Scientist: How does a small protein grip a surface where greasy side chains on strands lie among polar groups and charged loops? That is the problem posed by this site on a bacterial DUF1579 domain-containing protein.

The target sequence is: MKHSLVSFTRFALVTAVVLLGNSARAEDKEKSKPVELELIKASIGVWDAACEVWPQGRDKESVKLKGVETNRAYGEYWLASDFESEFMGQVSKVHSIVGYDLNQGKLVGKIIDHGPYMATMTGDYDQKAKTITWTTKVKTSSGKPMEQKTTVTLKSADKRLLVLSMLNQNTKKFSEFMRITYTRRK

The starting minibinder, 92 residues long, is: MERIVVEGSPQGVKDFLLSKGLDEEEIEALFASYKELEEMGRARPSPSPAAKFLYAGARIVRDKNGNRYLVFVYLSDPDDPDIVTAEIYKMP

Folding the sequences together gives this model.
């Protein structure tokens, strides 16, 4: 076991640095927070959603619907999200919890709706592209996994584009299935 | 909005949809889509409204007058793939 004595942490809490005591510490490395926490904070609020779905593929007629997504912080690392839409008189509600897991260094989350199924997701944020890529794995009734890919592009502080694609088991390629344009409600 | 829901065997539900004047080729394609989901084990019973686009056969179909309908076909009974539900929504 390696230590640099003395468990600076124990003493120091503060001393990380031993260090830190007082804060004064040292610094080796004053850590900046992960950029994903800024992304979580920027996501808070109420967003109007314009949704378009292509049940027969992007070259065929789409189905359009509208929704509202309400995003609230749960601590600094987590975002609770409630999405509601109405489709031809039927209400749809989706709840998700997403966050930044320091142990994995990744965005993670879970999504549920009114149905009997839950999905688990992992995500990576590419700050230069301003794009989050979520991968969702869902077990089917046969036990075989099905995989969805969702990208969310941050167009501005108040506008985001979500694109959901499904894995085609025969071609092994993702095909775009749904788009959501989010606009922050003022 | 008008919504019709019918349950039965795949052929019985198909016959019902055809009796409503919906295009036969489009109804055949709808059921082919459902069968593909069922064979992959992806068909789900009672999918929520949002989940129907992912876990039901879904297609925009026409009748002879050019009216357009969004039709879903999904599993009714988790233990019996020979019982399906169709939902029909008339589109504006």
């Amino acid at each position: 076991m390696k230590h640099s004595l003395v468990s600076f942490t124990r003493f120091a809490l503060v001393t990380a640095v031993v260090l830190l005591g007082n804060s004064a510490r040292a610094e080796d490395k004053e850590k900046s927070k992960p950029v994903e926490l800024e992304l979580i904070k920027a996501s808070i609020g109420v967003w109007d959603a314009a949704c378009e779905v292509w049940p027969q593929g992007r070259d065929k007629e789409s189905v359009k619907l509208k929704g509202v997504e309400t995003n609230r912080a749960y601590g600094e690392y987590w975002l609770a999200s409630d999405f509601e839409s109405e489709f031809m008189g039927q209400v749809s509600k989706v709840h998700s919890i997403v966050g930044y897991d320091l142990n994995q260094g990744k965005l993670v989350g879970k999504i549920i709706d009114h149905g009997p199924y839950m999905a688990t997701m992992t995500g990576d944020y590419d700050q230069k592209a301003k794009t989050i890529t979520w991968t969702t794995k869902v077990k089917t009734s046969s036990g075989k996994p099905m995989e969805q890919k969702t990208t969310v592009t941050l167009k501005s502080a108040d506008k985001r584009l979500l694109v959901l694609s499904m894995l085609n088991q025969n071609t092994k390629k993702f095909s775009e299935f749904m788009r959501i344009t989010y606009t922050r409600r003022k | 909005m008008e919504r019709i829901v019918v349950e039965g065997s795949p052929q019985g539900v198909k016959d019902f949809l055809l009796s409503k004047g919906l295009d036969e080729e489009e109804i055949e394609a709808l059921f082919a889509s459902y069968k593909e989901l069922e064979e992959m084990g992806r068909a789900r019973p009672s999918p929520s409204p949002a989940a129907k686009f992912l876990y039901a056969g879904a297609r925009i179909v026409r009748d002879k007058n050019g009216n357009r309908y969004l039709v879903f076909v999904y599993l009714s009974d988790p233990d019996d793939p020979d019982i399906v539900t169709a939902e029909i929504y008339k589109m504006p």

Colleague: A binder has to cover nonpolar surface while leaving polar groups a partner or access to water. Every structure and outcome here comes from computed models and comparisons between them, not from measurement. Each variant is judged against the parent sequence, meaning the best design up to that point.

Scientist: What does A50N do, in the binder's third helix?

Colleague: Predicted binding is unchanged. Ala50 has no steady partner, whereas asparagine hydrogen-bonds to the target's Ser85 and rests against Ser92. The new bond may only repay the cost of taking water away from the amide. Alanine stays.

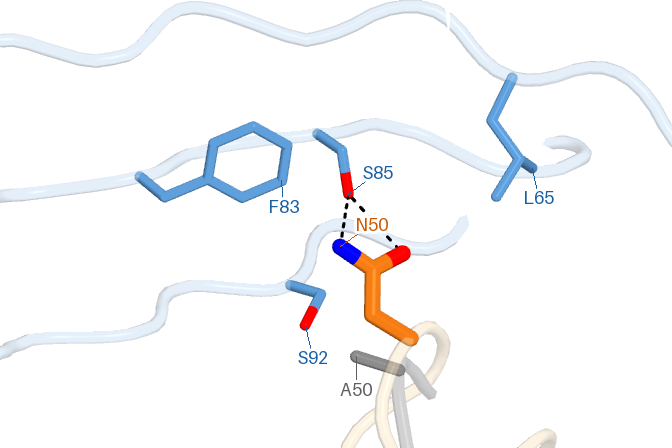
The A50N mutation, with the old side chain in gray, the new one in orange, and target residues Leu65, Phe83, Ser85 and Ser92 in blue. The close-ups each come from a single predicted structure, whose polar contacts are dashed; some don't hold up in repeat predictions, and the text doesn't count them.

Scientist: What about S48D in a loop, together with I60N in the second strand?

Colleague: The pair is predicted to be harmful and is dropped. In the parent sequence, Ser48 hydrogen-bonds to the target's Asp113, while Ile60 lies against target Glu61 and Val63 and bonds through its backbone to Gln56. The variant cannot be placed reliably on the target. Repulsion between aspartates or lost nonpolar packing could be responsible, but the mutations cannot be judged separately.

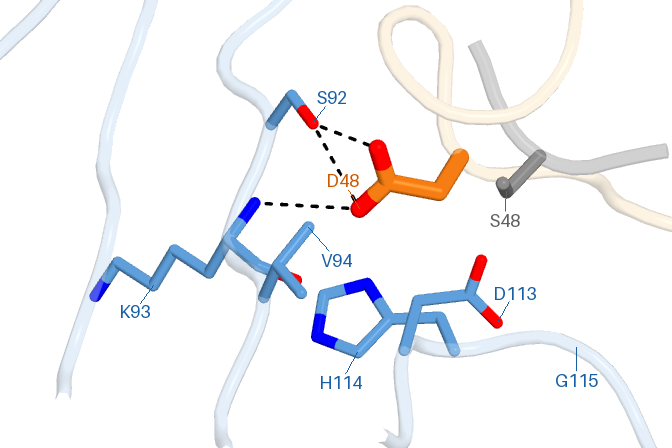
The S48D mutation, with target residues including Ser92, Asp113 and His114.

Scientist: How does R42Q, in a loop, fare alongside Y89M in the fourth strand?

Colleague: Together they are predicted to be harmless, with no gain to carry forward. Glutamine touches the target's Met146 just as arginine does. Methionine keeps the tyrosine's contact with target Met88 but loses Gln90, and binder Leu70 now reaches Met88 too. These small changes may offset one another.

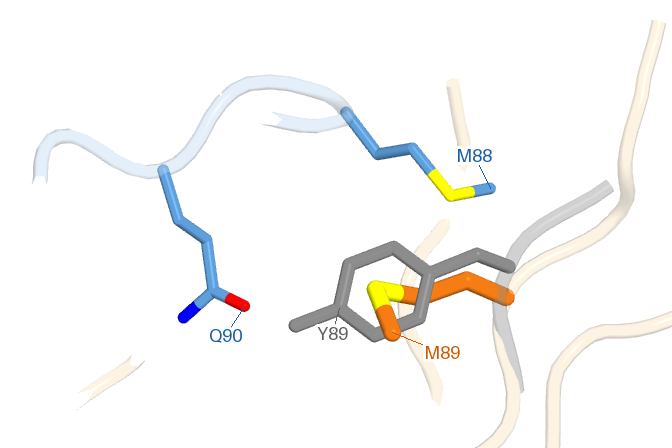
The Y89M mutation beside target Met88 and Gln90.

Scientist: And M1L, at the binder's amino terminus?

Colleague: It performs about like the parent sequence in silico, so Met1 remains. Leucine settles against the target's Met88, which methionine only grazes, while binder Leu54 loses touch with target Met166. A contact made by a potentially mobile chain end may be worth little.

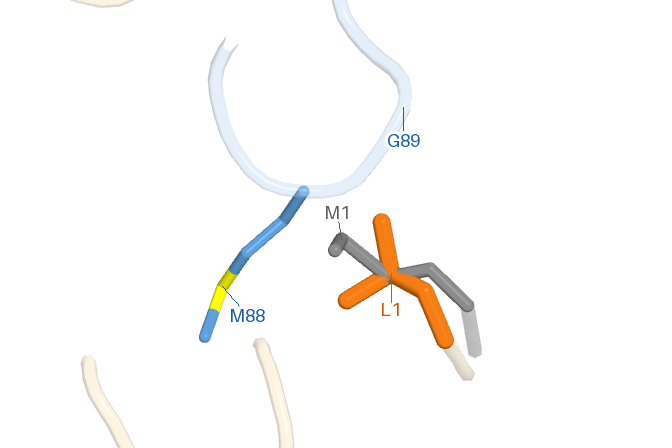
The M1L mutation with target Met88 and Gly89.

Scientist: Suppose the second strand takes an aromatic residue, with I60Y?

Colleague: That leaves predicted binding unchanged, and Ile60 is retained. Tyrosine preserves the backbone bond to target Gln56 and the packing against Glu61 and Val63, and adds a hydrogen bond to the backbone of Ser62. Target Met166 trades binder Leu54 for Arg42. There seems to be room for a ring here, but no clear reward.

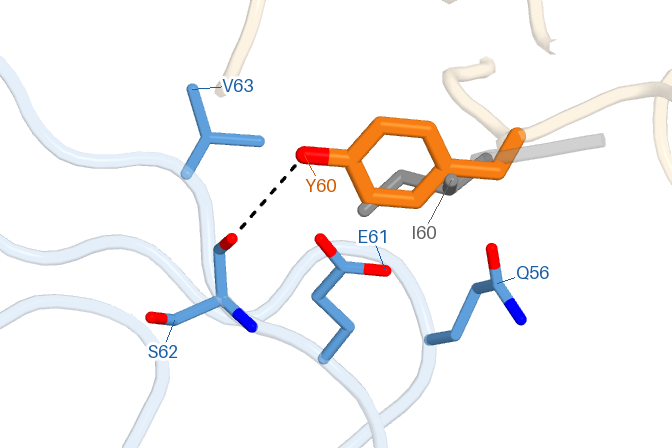
The I60Y mutation among target Gln56, Glu61, Ser62 and Val63.

Scientist: What happens with R68H, in the third strand?

Colleague: The mutation is predicted to be harmless, though it is not adopted. Arginine's salt bridge to target Glu61 gives way to a hydrogen bond and packing from histidine. Binder Met40, Leu54 and Met91 also lose contact with target Gln169, Met166 and Met88, respectively. The salt bridge appears replaceable, at least by another polar interaction.

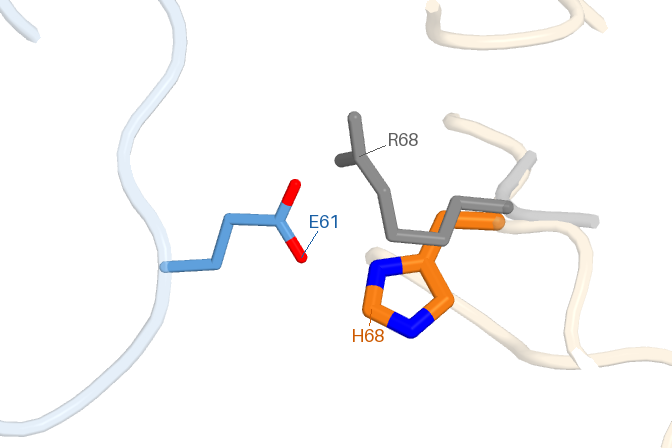
The R68H mutation next to target Glu61.

Scientist: What about P49I, in the third helix?

Colleague: This variant outperforms the parent sequence in silico and takes its place. Proline sits against the target's small, polar Ser92, whereas isoleucine meets Phe87. A branched hydrocarbon suits an aromatic neighbor, which may explain the gain, although removing proline also frees the backbone. The advantage comes despite binder Leu54 and Met91 parting from target Met166 and Met88.

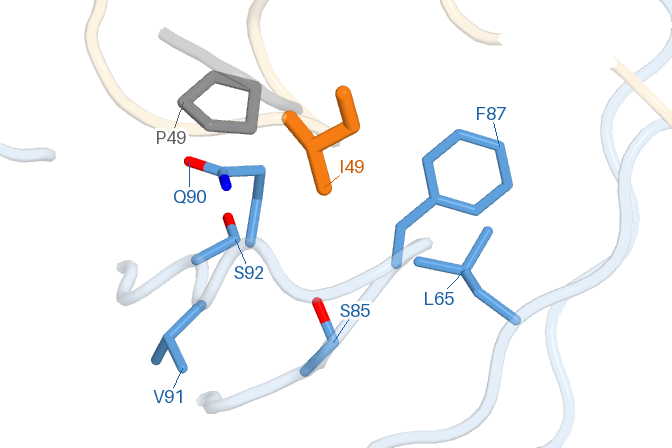
The P49I mutation, with target residues including Leu65, Phe87 and Ser92.

Scientist: With Ile49 in place, what does P47K do in the nearby loop?

Colleague: Predicted binding stays about the same, and Pro47 is kept. Proline lies against the target's His114 and Gly115, while lysine holds only His114. Binder Ile49 additionally reaches target Leu65. The loop apparently does not depend on the proline ring.

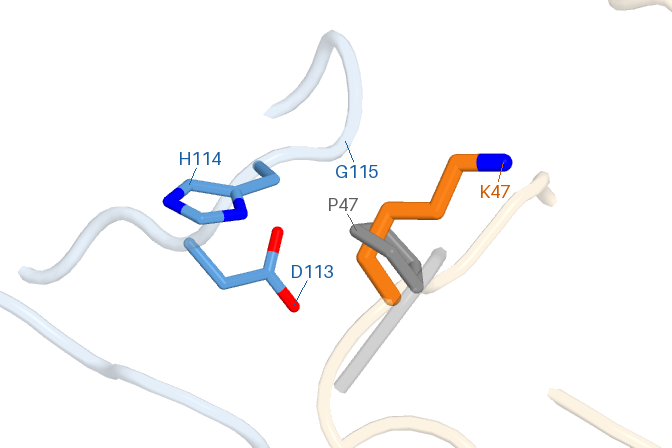
The P47K mutation beside target Asp113, His114 and Gly115.

Scientist: And F53L, in the third helix?

Colleague: It is predicted to be neutral, so Phe53 stays. The ring touches target Val53, Pro55, Val63 and Phe177; leucine keeps the valines and trades the others for Leu65. Elsewhere, binder Tyr55 gains a hydrogen bond to target Gln148, and packing rearranges around binder Pro45, Ser48 and Ile49. A smaller hydrophobe seems adequate for this nonpolar patch when its neighbors adjust.

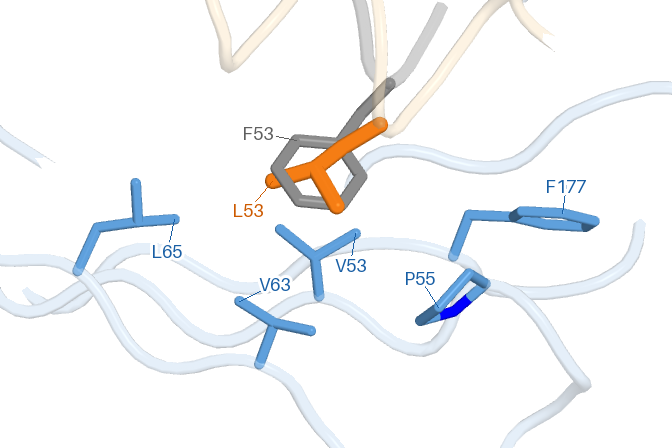
The F53L mutation among target Val53, Pro55, Val63, Leu65 and Phe177.

Scientist: How does the loop mutation R44V turn out?

Colleague: It is predicted to diminish binding, and Arg44 is retained. Both side chains lie against the target's Tyr117, so the contacts do not explain the difference. Arginine can lay its flat, charged end over an aromatic ring as valine cannot, but that is only a possible reason.

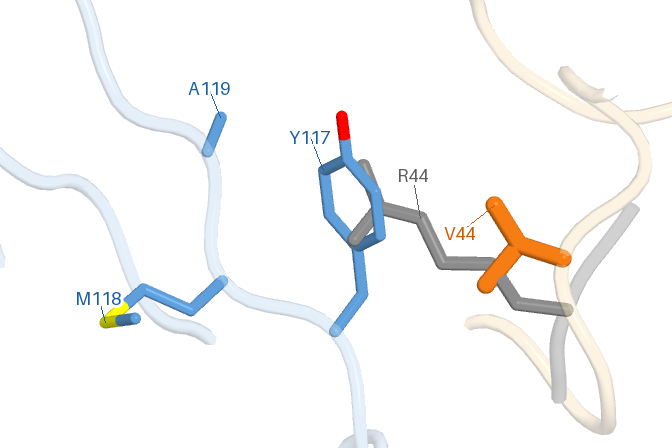
The R44V mutation with target Tyr117, Met118 and Ala119.

Scientist: What if P47K is combined with R59A, in the second strand?

Colleague: The combination leaves predicted binding unchanged, and neither mutation is kept. This time lysine matches proline in touching target His114 and Gly115, and alanine still meets target Gln56 as arginine does. In this pairing, at least, the long, charged side chain of Arg59 looks dispensable.

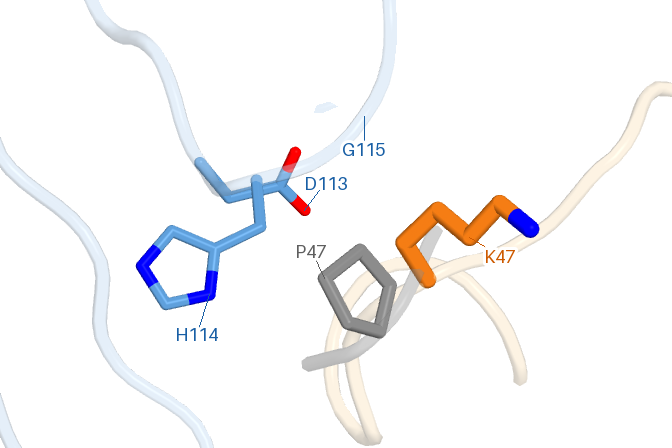
The P47K mutation of the paired variant, with target Asp113, His114 and Gly115.

Scientist: What comes of E39I, in the second helix?

Colleague: The variant is level with the parent sequence in silico, so Glu39 remains. Glutamate only brushes the target's Ser141 and Ser142, and isoleucine just skims Ser142. With so little engagement, the side chain's chemistry probably matters little.

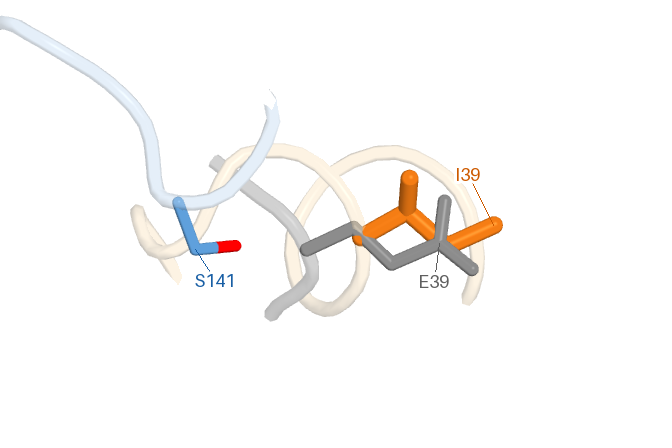
The E39I mutation near target Ser141.

Scientist: And L70Y, in the third strand?

Colleague: Predicted binding is reduced, and Leu70 stays. Tyrosine retains leucine's contacts with target Val63 and Phe87 and adds Met88, while binder Phe53 and Phe72 gain contact with Phe87. The added contacts do not account for a loss. Perhaps the rigid ring or its hydroxyl fits this nonpolar spot less comfortably.

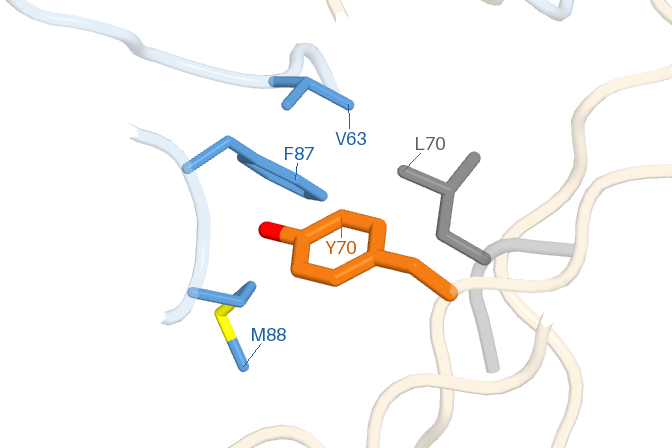
The L70Y mutation beside target Val63, Phe87 and Met88.

Scientist: Returning to the second strand, what does R59L do?

Colleague: This variant underperforms in silico and is set aside. Leucine touches target Gln56 as arginine does, but the binder shifts: its Gly41 gains a backbone hydrogen bond to target Ser141, and its Pro45 leaves target Tyr117. Since alanine is tolerated here alongside P47K, leucine's branched shape is a likelier cause than the missing charge.

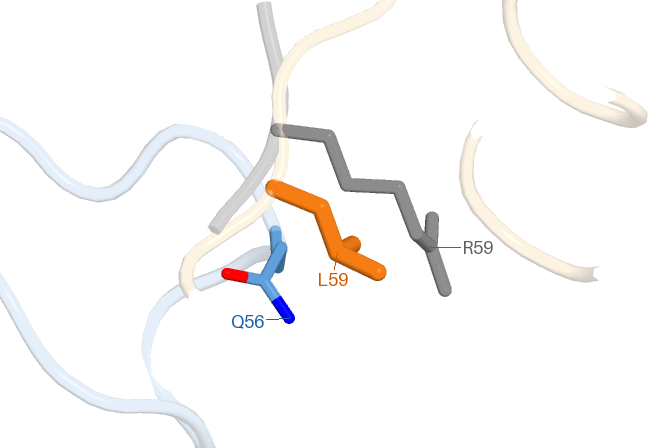
The R59L mutation next to target Gln56.

Scientist: What about R42A, in the loop after the second helix?

Colleague: It is predicted to boost binding, and Ala42 joins Ile49 in the parent sequence. Arginine rests on target Met146, which alanine hardly reaches. The binder repositions, bringing its Phe53 onto target Leu65, while its Pro45 and Ile49 lose target Tyr117 and Phe87. The contacts offer no clear explanation. Removing a long polar group from nonpolar surroundings may help, which would fit the lack of gain from glutamine in the earlier pair.

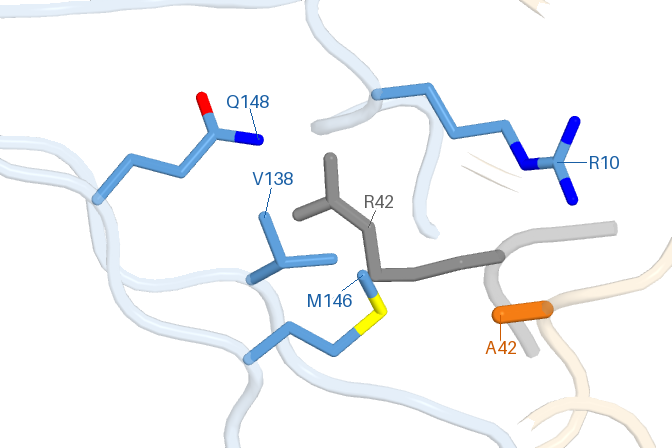
The R42A mutation with target Arg10, Val138, Met146 and Gln148.

Scientist: How does L54H fare, in the third helix?

Colleague: It is predicted to be very harmful, so Leu54 is kept. Leucine lies against the target's Phe177, and with histidine no dependable arrangement of the complex emerges. There are thus no new contacts to interpret, but a polar ring may be costly to bury in this hydrophobic spot.

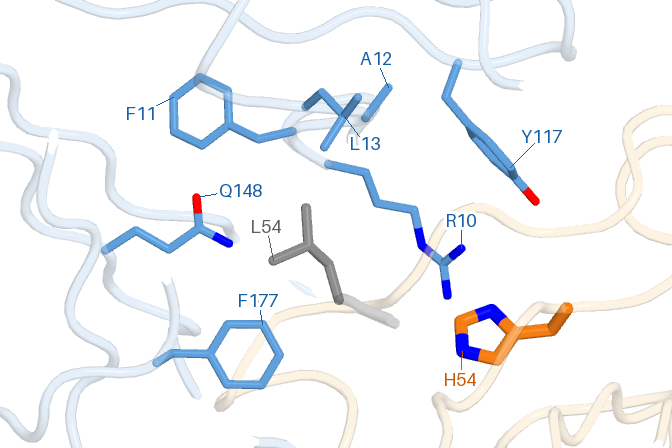
The L54H variant laid onto the parent sequence's pose, with target residues including Tyr117, Gln148 and Phe177.

Scientist: And A58L, in the second strand?

Colleague: Predicted binding is essentially unchanged, and Ala58 remains. Leucine makes firm contact with target Pro55, which alanine scarcely meets, but binder Phe53 loses that same proline. Binder Ile49 regains target Phe87, while binder Ser48 gives up a hydrogen bond to target Ser92. This looks like an even exchange.

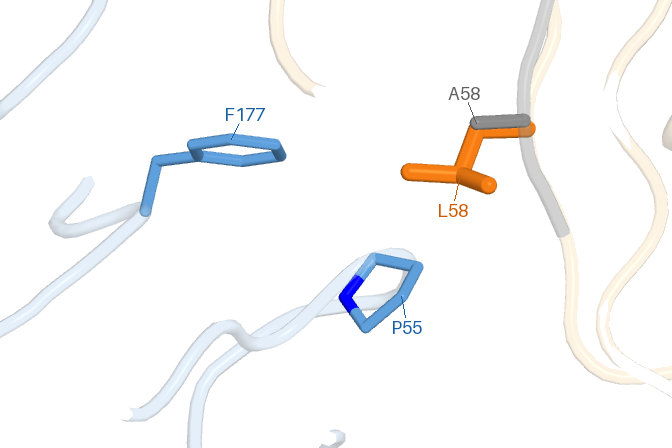
The A58L mutation near target Pro55 and Phe177.

Scientist: What happens with A42L in the loop and A50L in the third helix together?

Colleague: The pair is predicted to be helpful, and both are carried forward. Where Ala42 only grazes target Met146, Leu42 nestles against it and Val138. Ala50 offers a backbone hydrogen bond to target Ser92, whereas Leu50 reaches among target Cys51, Leu65, Phe83 and Met178. Binder Glu39 gains a backbone bond to target Ser141 and binder Ile49 meets Phe87, though binder Ser48 loses its bond to Ser92. Both leucines plausibly bury more nonpolar surface, but neither can be credited alone.

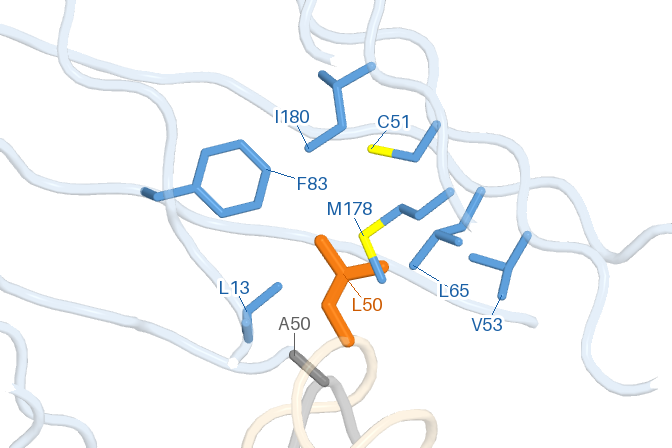
The A50L mutation, with target residues including Cys51, Leu65, Phe83 and Met178.

Scientist: Which design ranks highest overall?

Colleague: The one carrying Leu42, Ile49 and Leu50, which amounts to R42L, P49I and A50L from the start. It outperforms the starting design by a wide margin in silico, and its interface is modelled with confidence.

Its sequence is: MERIVVEGSPQGVKDFLLSKGLDEEEIEALFASYKELEEMGLARPSPSILAKFLYAGARIVRDKNGNRYLVFVYLSDPDDPDIVTAEIYKMP

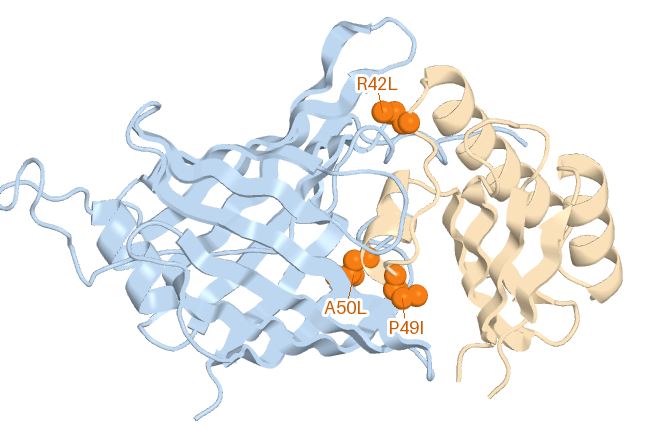
The whole final complex, with the target in pale blue, the binder in pale orange, and the side chains changed by R42L, P49I and A50L as orange spheres.

Scientist: So what does this target want from a binder?

Colleague: The predictions favor a hydrophobic third helix laid against the target's strands. Binder Ile49 meets Leu65 and Phe87, Leu50 reaches the patch around Phe83 and Met178, Phe53 covers the target's Val53 and Val63, and Leu54 rests on Leu164 and Phe177. Leucine also serves at binder position 53. Around that core, they favor leucine at 70 and a nonpolar residue at 42, facing target Met146.

At the rim, the favored design keeps Arg44 on target Tyr117, Ser48 beside target Asp113, and a polar partner at 68 for target Glu61. Isoleucine or tyrosine at 60 covers target Val63 while its backbone bonds to Gln56.

The predictions disfavor histidine at 54 most strongly, and also valine at 44, leucine at 59, tyrosine at 70, and aspartate at 48 combined with asparagine at 60. Extra hydrogen bonds or peripheral contacts bring little by themselves. What the predictions favor is aliphatic side chains sized to the target's nonpolar patches, with the polar rim preserved.